Fitting a minibinder to a charged aminotransferase surface

A surface crowded with both positive and negative charges is an awkward thing to bind. Its side chains are already comfortable in water, so a partner must replace the hydration it removes, avoid pairing like charges and find nonpolar patches to cover. That was the problem posed by this site on diaminobutyrate--2-oxoglutarate aminotransferase from a Gammaproteobacteria bacterium.

Target sequence: MTDWSEHVNKEVLLDYGTRLVGGFSEPFYKAPAGHAMAEVQFTRDYERSALHELAHWCIAGDERRRLDDYGYWYKPDGRTDEQQARFFAVEAKPQALEKYFCHALNVSFDVSVDNLGNTGVDGIDEFKADVDRQFDRYAATGRPARAAVIFDCLYLWRQIQGGTV

Starting binder, a helical miniprotein of 83 residues: MISFEDIEALLEELETLSKKERVVALLQFMEEHGASDSDVLEELDVYVAERFEDLDDDDQEKAADEILKTFVDVILEVREEQQ

In silico complex, binder last:
């Protein structure tokens, strides 16, 4: 369960006209339309799906958030090796932020590689190293503004839970 | 297949065109490459990530938004016309 999601919605995402919403079969960012708030849609009630999509939201700039986003680079025949390498290049920062959110909540983190189910080879190890390098860079130099606010919100939520009798 | 050179050429073309001309240019680009607007957007995301990888995160986000604004305006127009 992602009990913290309502807290993040109330304390952070509402100011951006956005809601983090579970119960879906696939992740999706739905851009705002008319009076409808934007939605960061995550899979079922999976905490890691929620954190993953929230991390992508923190990376996406104002212009990118005007468009619906399926959160994937789908090809009819899957990804070539070149496309997979480019996917990893785009994913390193969001997954480094996801790792930070996991730390705020005191939960474990593993990288996500959506259609490399057979990877345990050099490609995924290099990606893990890139994510860890970017995580260390964020620790040294600071996180994007929205990610910093969300991290503090998650950390405070956890402290409140631990302090509640 | 969309290359970074294809993306850069499209960006330069869009900068000089009127709103209506931009829609036509993007539709022609999509037809030439057998690509959807989502395909173009995905290649643009990669282009931005690699082009500005040396900038800090705030500067990269700003640079991305500057490039994306014209594309997003045109993509929204194309999606509206395809309705």
């Amino acid at each position: 369960m992602t009990d913290w999601s309502e807290h993040v919605n109330k304390e952070v995402l509402l100011d951006y006209g956005t809601r983090l919403v579970g119960g879906f079969s696939e992740p999706f960012y739905k851009a705002p339309a008319g009076h409808a708030m934007a939605e960061v849609q995550f899979t079922r009630d999976y905490e890691r799906s929620a954190l993953h999509e929230l991390a992508h939201w923190c990376i996406a700039g104002d212009e990118r958030r005007r468009l619906d986003d399926y959160g994937y680079w789908y090809k009819p025949d899957g990804r070539t090796d070149e496309q997979q390498a480019r996917f990893f290049a785009v994913e390193a920062k969001p997954q480094a932020l996801e790792k930070y959110f996991c730390h705020a909540l005191n939960v474990s983190f593993d990288v996500s590689v959506d259609n490399l189910g057979n990877t345990g080879v050099d490609g995924i190890d290099e990606f893990k190293a890139d994510v860890d390098r970017q995580f260390d860079r964020y620790a040294a130099t600071g996180r994007p503004a929205r990610a910093a606010v969300i991290f503090d919100c998650l950390y405070l939520w956890r402290q409140i839970q631990g302090g509640t009798v | 297949m969309i290359s970074f050179e294809d993306i850069e050429a499209l960006l330069e073309e869009l900068e000089t065109l009127s709103k209506k001309e931009r829609v036509v240019a993007l539709l022609q680009f999509m037809e030439e490459h057998g690509a959807s607007d989502s395909d173009v957007l995905e290649e643009l995301d990669v282009y931005v990530a690699e082009r500005f990888e040396d900038l800090d995160d705030d500067d990269q986000e700003k640079a991305a938004d500057e490039i994306l604004k014209t594309f997003v305006d045109v993509i929204l127009e194309v999606r509206e016309e395809q309705q």

All structures and binding effects here were computed, and only experiments could confirm them. Each design carried several binder replacements and was compared with the parent, the best design up to that point.

1. L68I + D73M caused a large decrease in predicted affinity. On binder helix 4, Leu68 had rested against target Arg64, and Asp73 had formed a salt bridge with target Arg66. Neither new residue kept a steady contact, and either loss could have contributed.

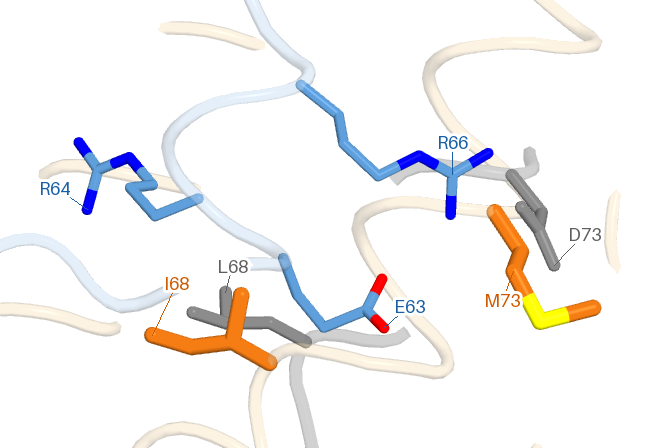
L68I + D73M near target Glu63, Arg64 and Arg66, with old side chains gray, new ones orange and target residues blue. Only one of the repeated predictions is pictured each time, with dashes for its possible hydrogen bonds; some don't hold up in repeat predictions, and the text doesn't count them.

2. L41Q + D57Q + R79H ranked far worse, with no reliable binding pose. In the parent, Leu41 on helix 3 lay against target Arg64 and Leu67, Asp57 on helix 4 paired with target Lys93, and Arg79 was peripheral. Giving up a hydrophobic contact and a charge pair together may have been too costly.

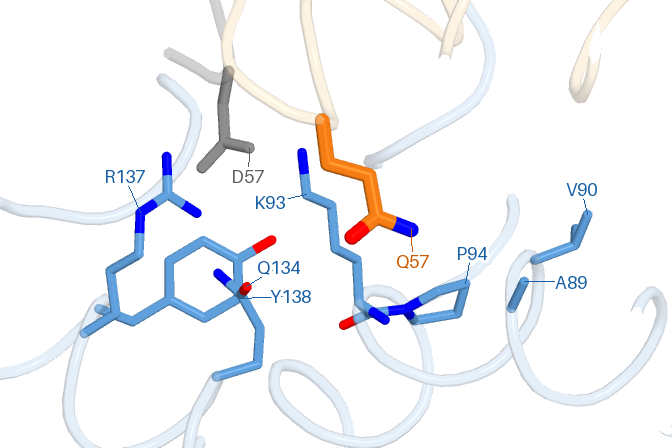
D57Q overlaid on the parent's pose, near target Lys93, Arg137 and Tyr138.

3. Q60E + D65T sharply reduced predicted binding and also left the pose uncertain. On helix 4, Gln60 had hydrogen-bonded to target Lys93, and Asp65 to the backbone of target Asp62 and Glu63. Short, branched threonine might not reach that backbone, but its effect was not isolated.

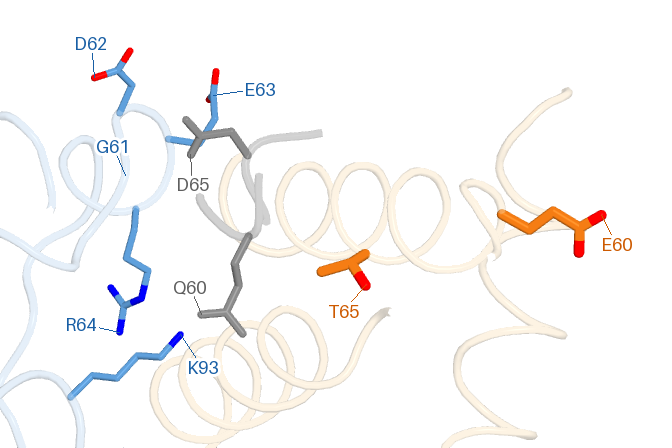
Q60E + D65T overlaid on the parent's pose, near target Asp62, Glu63 and Lys93.

4. D37Q + L41I increased predicted affinity and became the parent. Position 37 had no stable target contact before or after, while Ile41 retained target Leu67 but gave up Arg64. These contacts did not explain the gain.

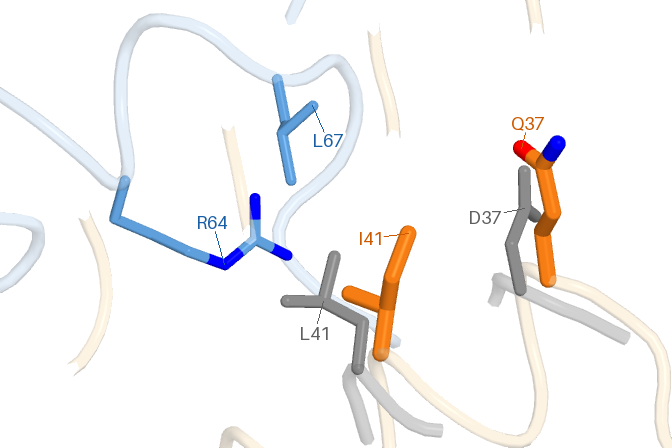
D37Q + L41I with target Arg64 and Leu67.

5. With E42L + E43R + K69F, predicted affinity fell steeply and no dependable pose emerged. Glu42 had only grazed the target, and Lys69 had leaned on target Glu63. Glu43, on helix 3, had formed a salt bridge with target Arg86, so arginine there plausibly turned attraction into repulsion.

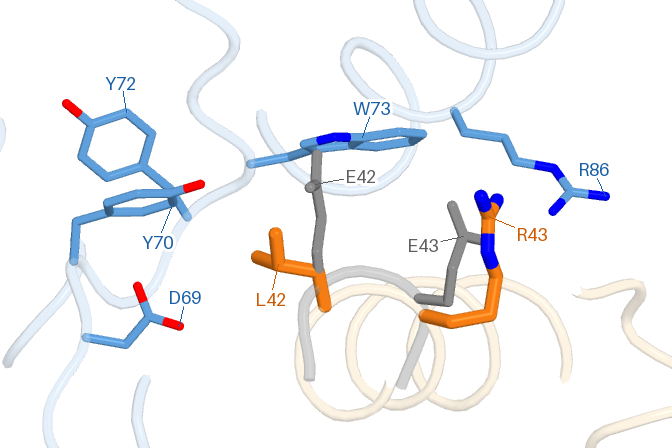
E42L + E43R near target Tyr72, Trp73 and Arg86.

6. M1F + E42L + D65P ranked worse. Leu42 gained contact with target Trp73, but N-terminal Phe1 lost methionine's contact with target Gln83, and Pro65 lost the hydrogen bonds to the target backbone. Proline can also distort a helix, which may have added to the cost.

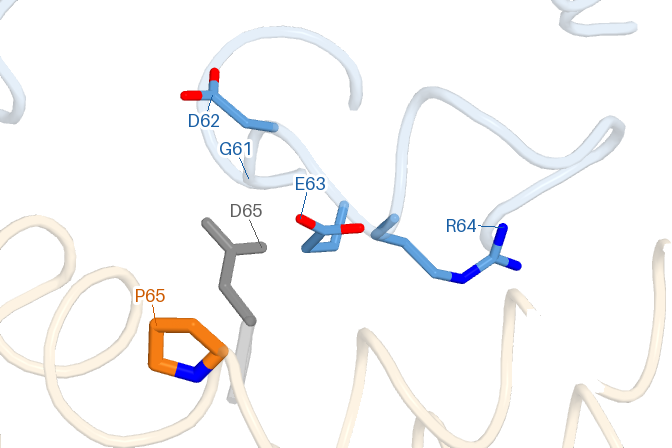
D65P beside target Gly61 through Arg64.

7. M1H + F4D + D65N left predicted binding essentially unchanged. His1 lost contact with target Gln83, while Asp4 on helix 1 gained a salt bridge to target Arg86. Asn65 preserved aspartate's hydrogen bonds without placing a negative charge beside target Asp62, suggesting that this charge was dispensable.

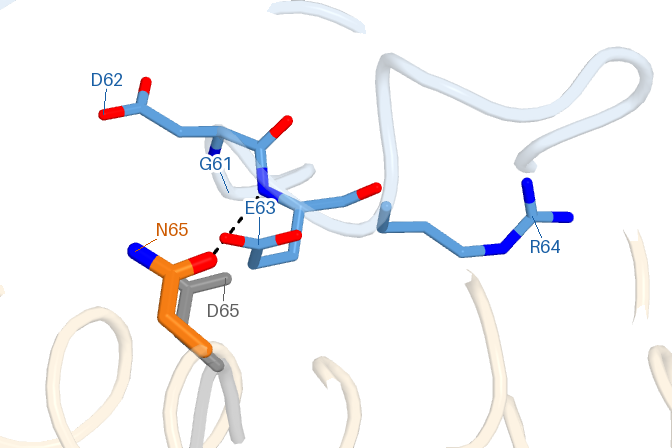
D65N beside target Gly61 through Arg64.

8. S38Q + E42F + A49V, all on helix 3, was expected to enhance affinity and became the parent. Where Glu42 had made little contact, Phe42 nestled against target Tyr72, Arg86 and Phe87, a setting suited to an aromatic ring. Val49 reached target Val90, Gln38 stayed marginal, and the backbone of binder Ile2 gained a hydrogen bond to Arg86. Better nonpolar packing probably helped, though no replacement was tested alone.

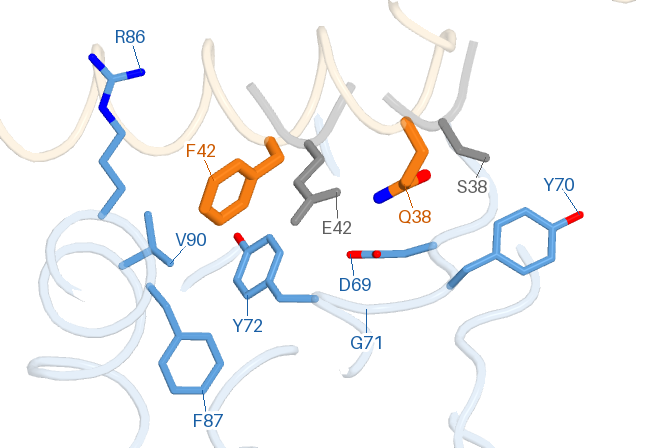
S38Q + E42F near target Tyr70, Tyr72, Arg86 and Phe87.

9. Predicted binding was reduced by M1Y + F42M + V49F. Met42 kept target Tyr72 and Arg86 but lost Phe87, and the bulkier Phe49 lost target Val90. Tyr1 made less contact than methionine, and the hydrogen bond from binder Ile2 disappeared.

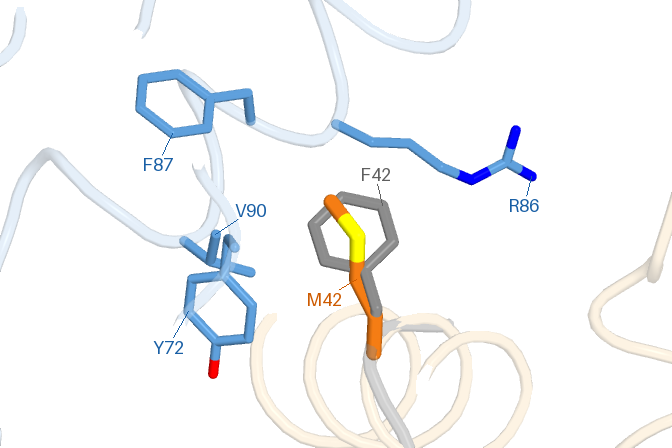
F42M with target Tyr72, Arg86, Phe87 and Val90.

10. L11Y + M30E + L44I ranked better and became the parent. None of these positions, on helices 1, 2 and 3, touched the target steadily before or after. Elsewhere, binder Asp45 and Glu50 gained packing against target Arg64 and Ala89, respectively, while other contacts faded. A subtle shift of the helices was possible, but the cause remained unclear.

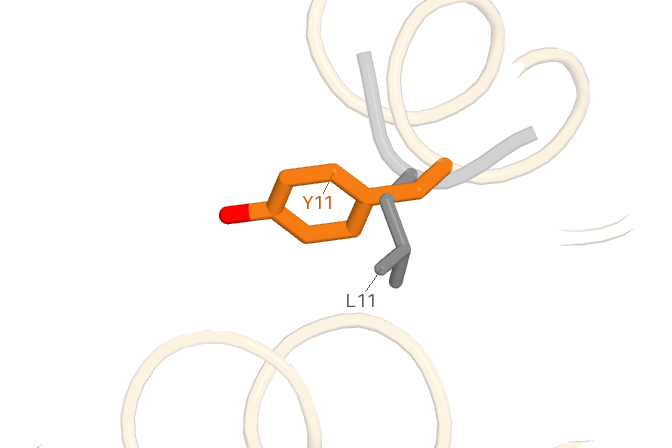
L11Y, with no target residue close enough to be drawn.

11. E61A + K69F + R79E, all on helix 4, greatly decreased predicted affinity. Ala61 lost glutamate's salt bridge to target Arg146 and its contact with target Gly61. Phe69 still touched target Glu63, and position 79 went from marginal to detached. The broken bridge was a plausible cause, although both designs containing Phe69 had fared badly.

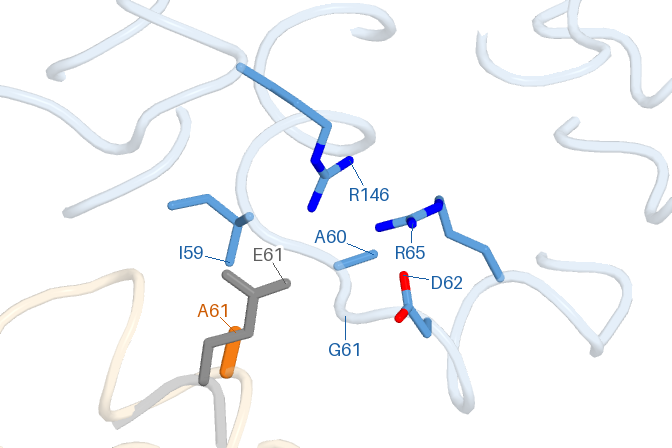
E61A near target Gly61, Asp62 and Arg146.

12. Q38R + D39E ranked about level with the parent, which was retained. Arg38 added a salt bridge to target Asp69, while position 39 lost its faint contacts with target Trp73 and Lys75. A charge pair at the rim may barely repay the water it displaces.

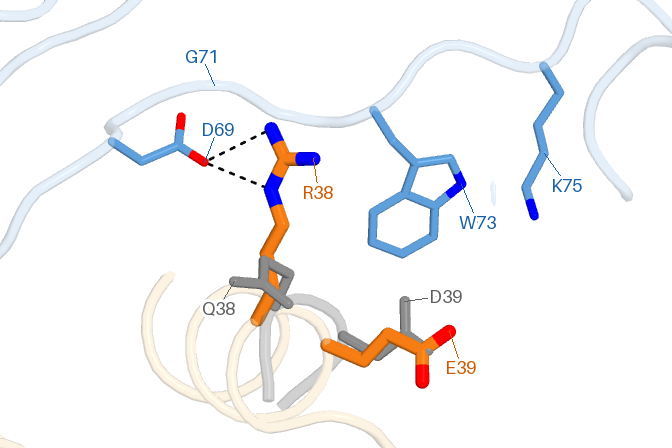
Q38R + D39E near target Asp69, Trp73 and Lys75.

13. Predicted affinity held roughly steady with V46Y + D57M + D65K. Tyr46 added target Ala89 to valine's contacts with Arg86 and Val90. Met57 gave up salt bridges to target Lys93 and Arg137 but lay along Arg143 and Pro144, and Lys65 traded backbone hydrogen bonds for a salt bridge with target Asp62. Gains and losses may have cancelled.

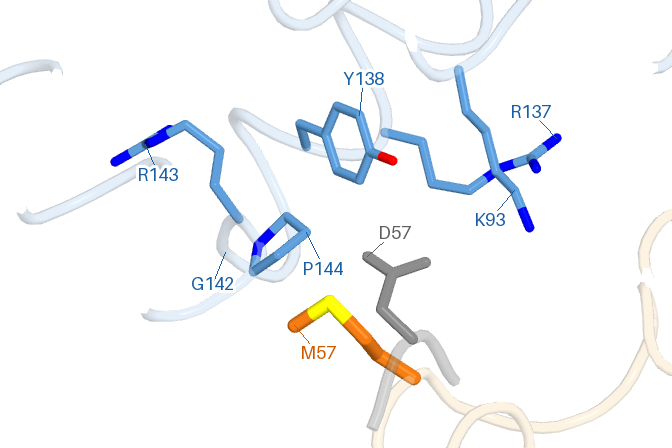
D57M near target Lys93, Arg137, Arg143 and Pro144.

14. Q38N + E43A + E53P was expected to reduce affinity greatly. Ala43 abandoned the salt bridge and packing with target Arg86, and binder Glu61 lost its bridge to target Arg146. Asn38 made only slight contact and Pro53, in a loop, nothing steady. As in design 5, removing the acid at 43 accompanied a large loss.

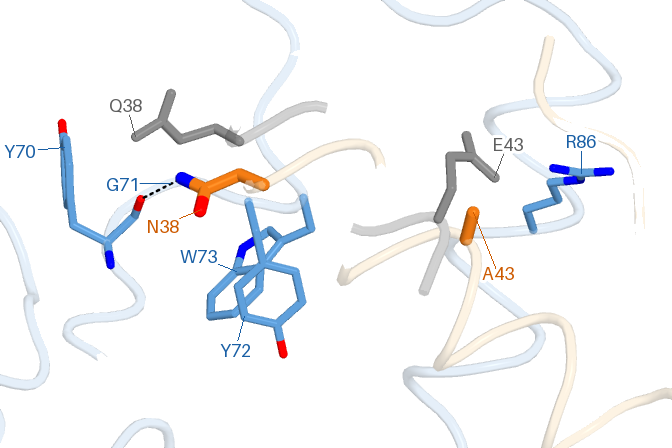
Q38N + E43A near target Tyr70, Tyr72 and Arg86.

15. H33N + Q38S + V72L ranked much worse. Position 33 stayed off the interface, and Ser38 touched target Tyr70. On helix 4, Val72 had sat against target Arg66 and Leu67, whereas Leu72 met Glu63 and Arg64 instead, hinting that the longer side chain fitted poorly.

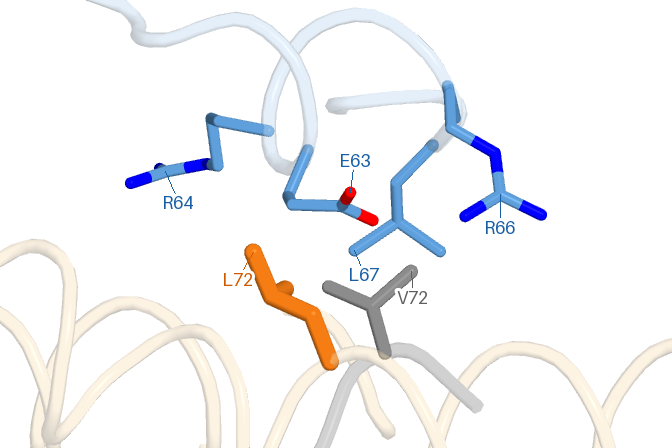
V72L with target Glu63, Arg64, Arg66 and Leu67.

16. Q38Y + D45Y brought a steep drop in predicted affinity. Tyr38 reached target Tyr70, and Tyr45 lay against target Arg64 and Tyr72. However, the salt bridge from Asp45 to Arg64 was gone, as was that from binder Glu61 to target Arg146. The added aromatic contacts apparently could not compensate.

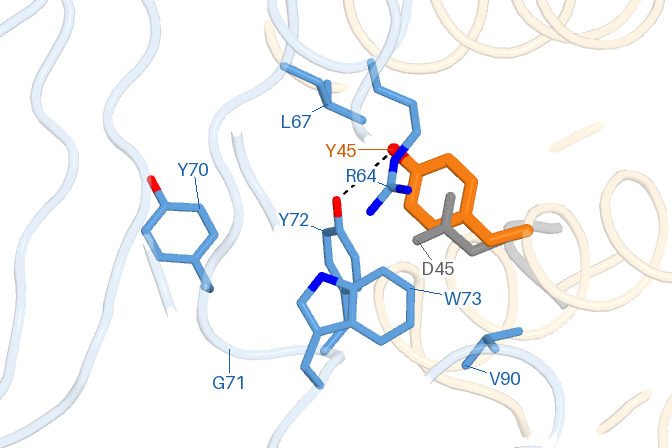
D45Y near target Arg64, Tyr70 and Tyr72.

17. Under I41L + D65K + L76Y, predicted binding was greatly reduced. Leu41 and Tyr76 both kept contact with target Leu67, and Tyr76 added a hydrogen bond to the backbone of target Arg66. Lys65 lost aspartate's hydrogen bonds, this time without pairing with target Asp62, and binder Glu61 again lost target Arg146. Since design 13 had tolerated Lys65, its effect probably depended on the accompanying replacements.

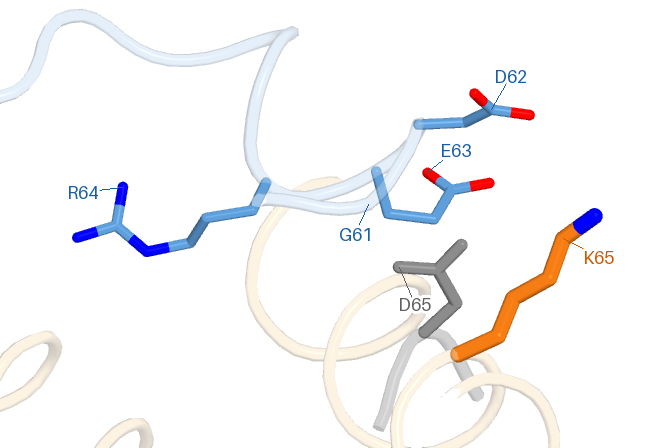
D65K beside target Gly61 through Arg64.

Design 10 was the best overall, ranking far above the start with a confidently predicted interface. It carried L11Y + M30E + D37Q + S38Q + L41I + E42F + L44I + A49V.

Final binder: MISFEDIEALYEELETLSKKERVVALLQFEEEHGASQQDVIFEIDVYVVERFEDLDDDDQEKAADEILKTFVDVILEVREEQQ

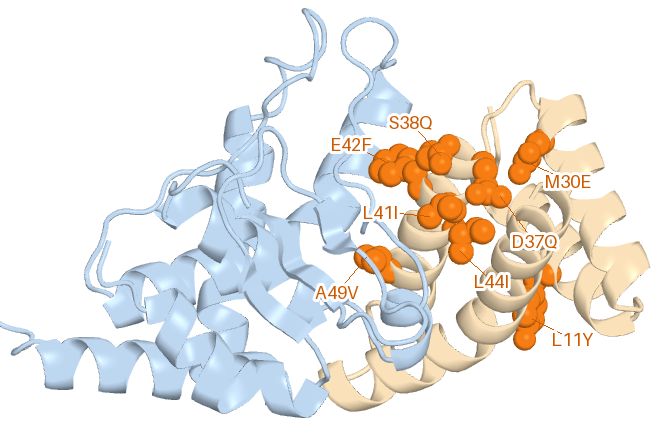
The final complex, with the target pale blue, the binder pale orange and side chains that differ from the start as orange spheres.

The predictions favored a binder whose helices 3 and 4 combined acidic side chains with well-fitted hydrophobic ones, although grouped replacements left individual contributions uncertain. Binder Glu43, Asp45, Glu61 and Asp73 paired with target Arg86, Arg64, Arg146 and Arg66, respectively, and every design that replaced one of these acids ranked far worse. Asp57 and Gln60 engaged target Lys93, though methionine at 57 was tolerated in one combination.

For packing, the models favored phenylalanine at binder position 42, against target Trp73, Arg86 and Phe87 in the final complex, with Val46 beside target Val90. Aliphatic Ile41, Val72, Ile75 and Leu76 gathered around target Leu67, and Leu68 covered target Arg64. At binder position 65, aspartate or asparagine could hydrogen-bond to the target backbone.

The predictions argued against removing the arginine-paired acids, putting proline at 65 or phenylalanine at 69, and enlarging the side chains at 72 and 76. Extra contacts at the rim, such as those from position 38, were no dependable route to higher predicted affinity.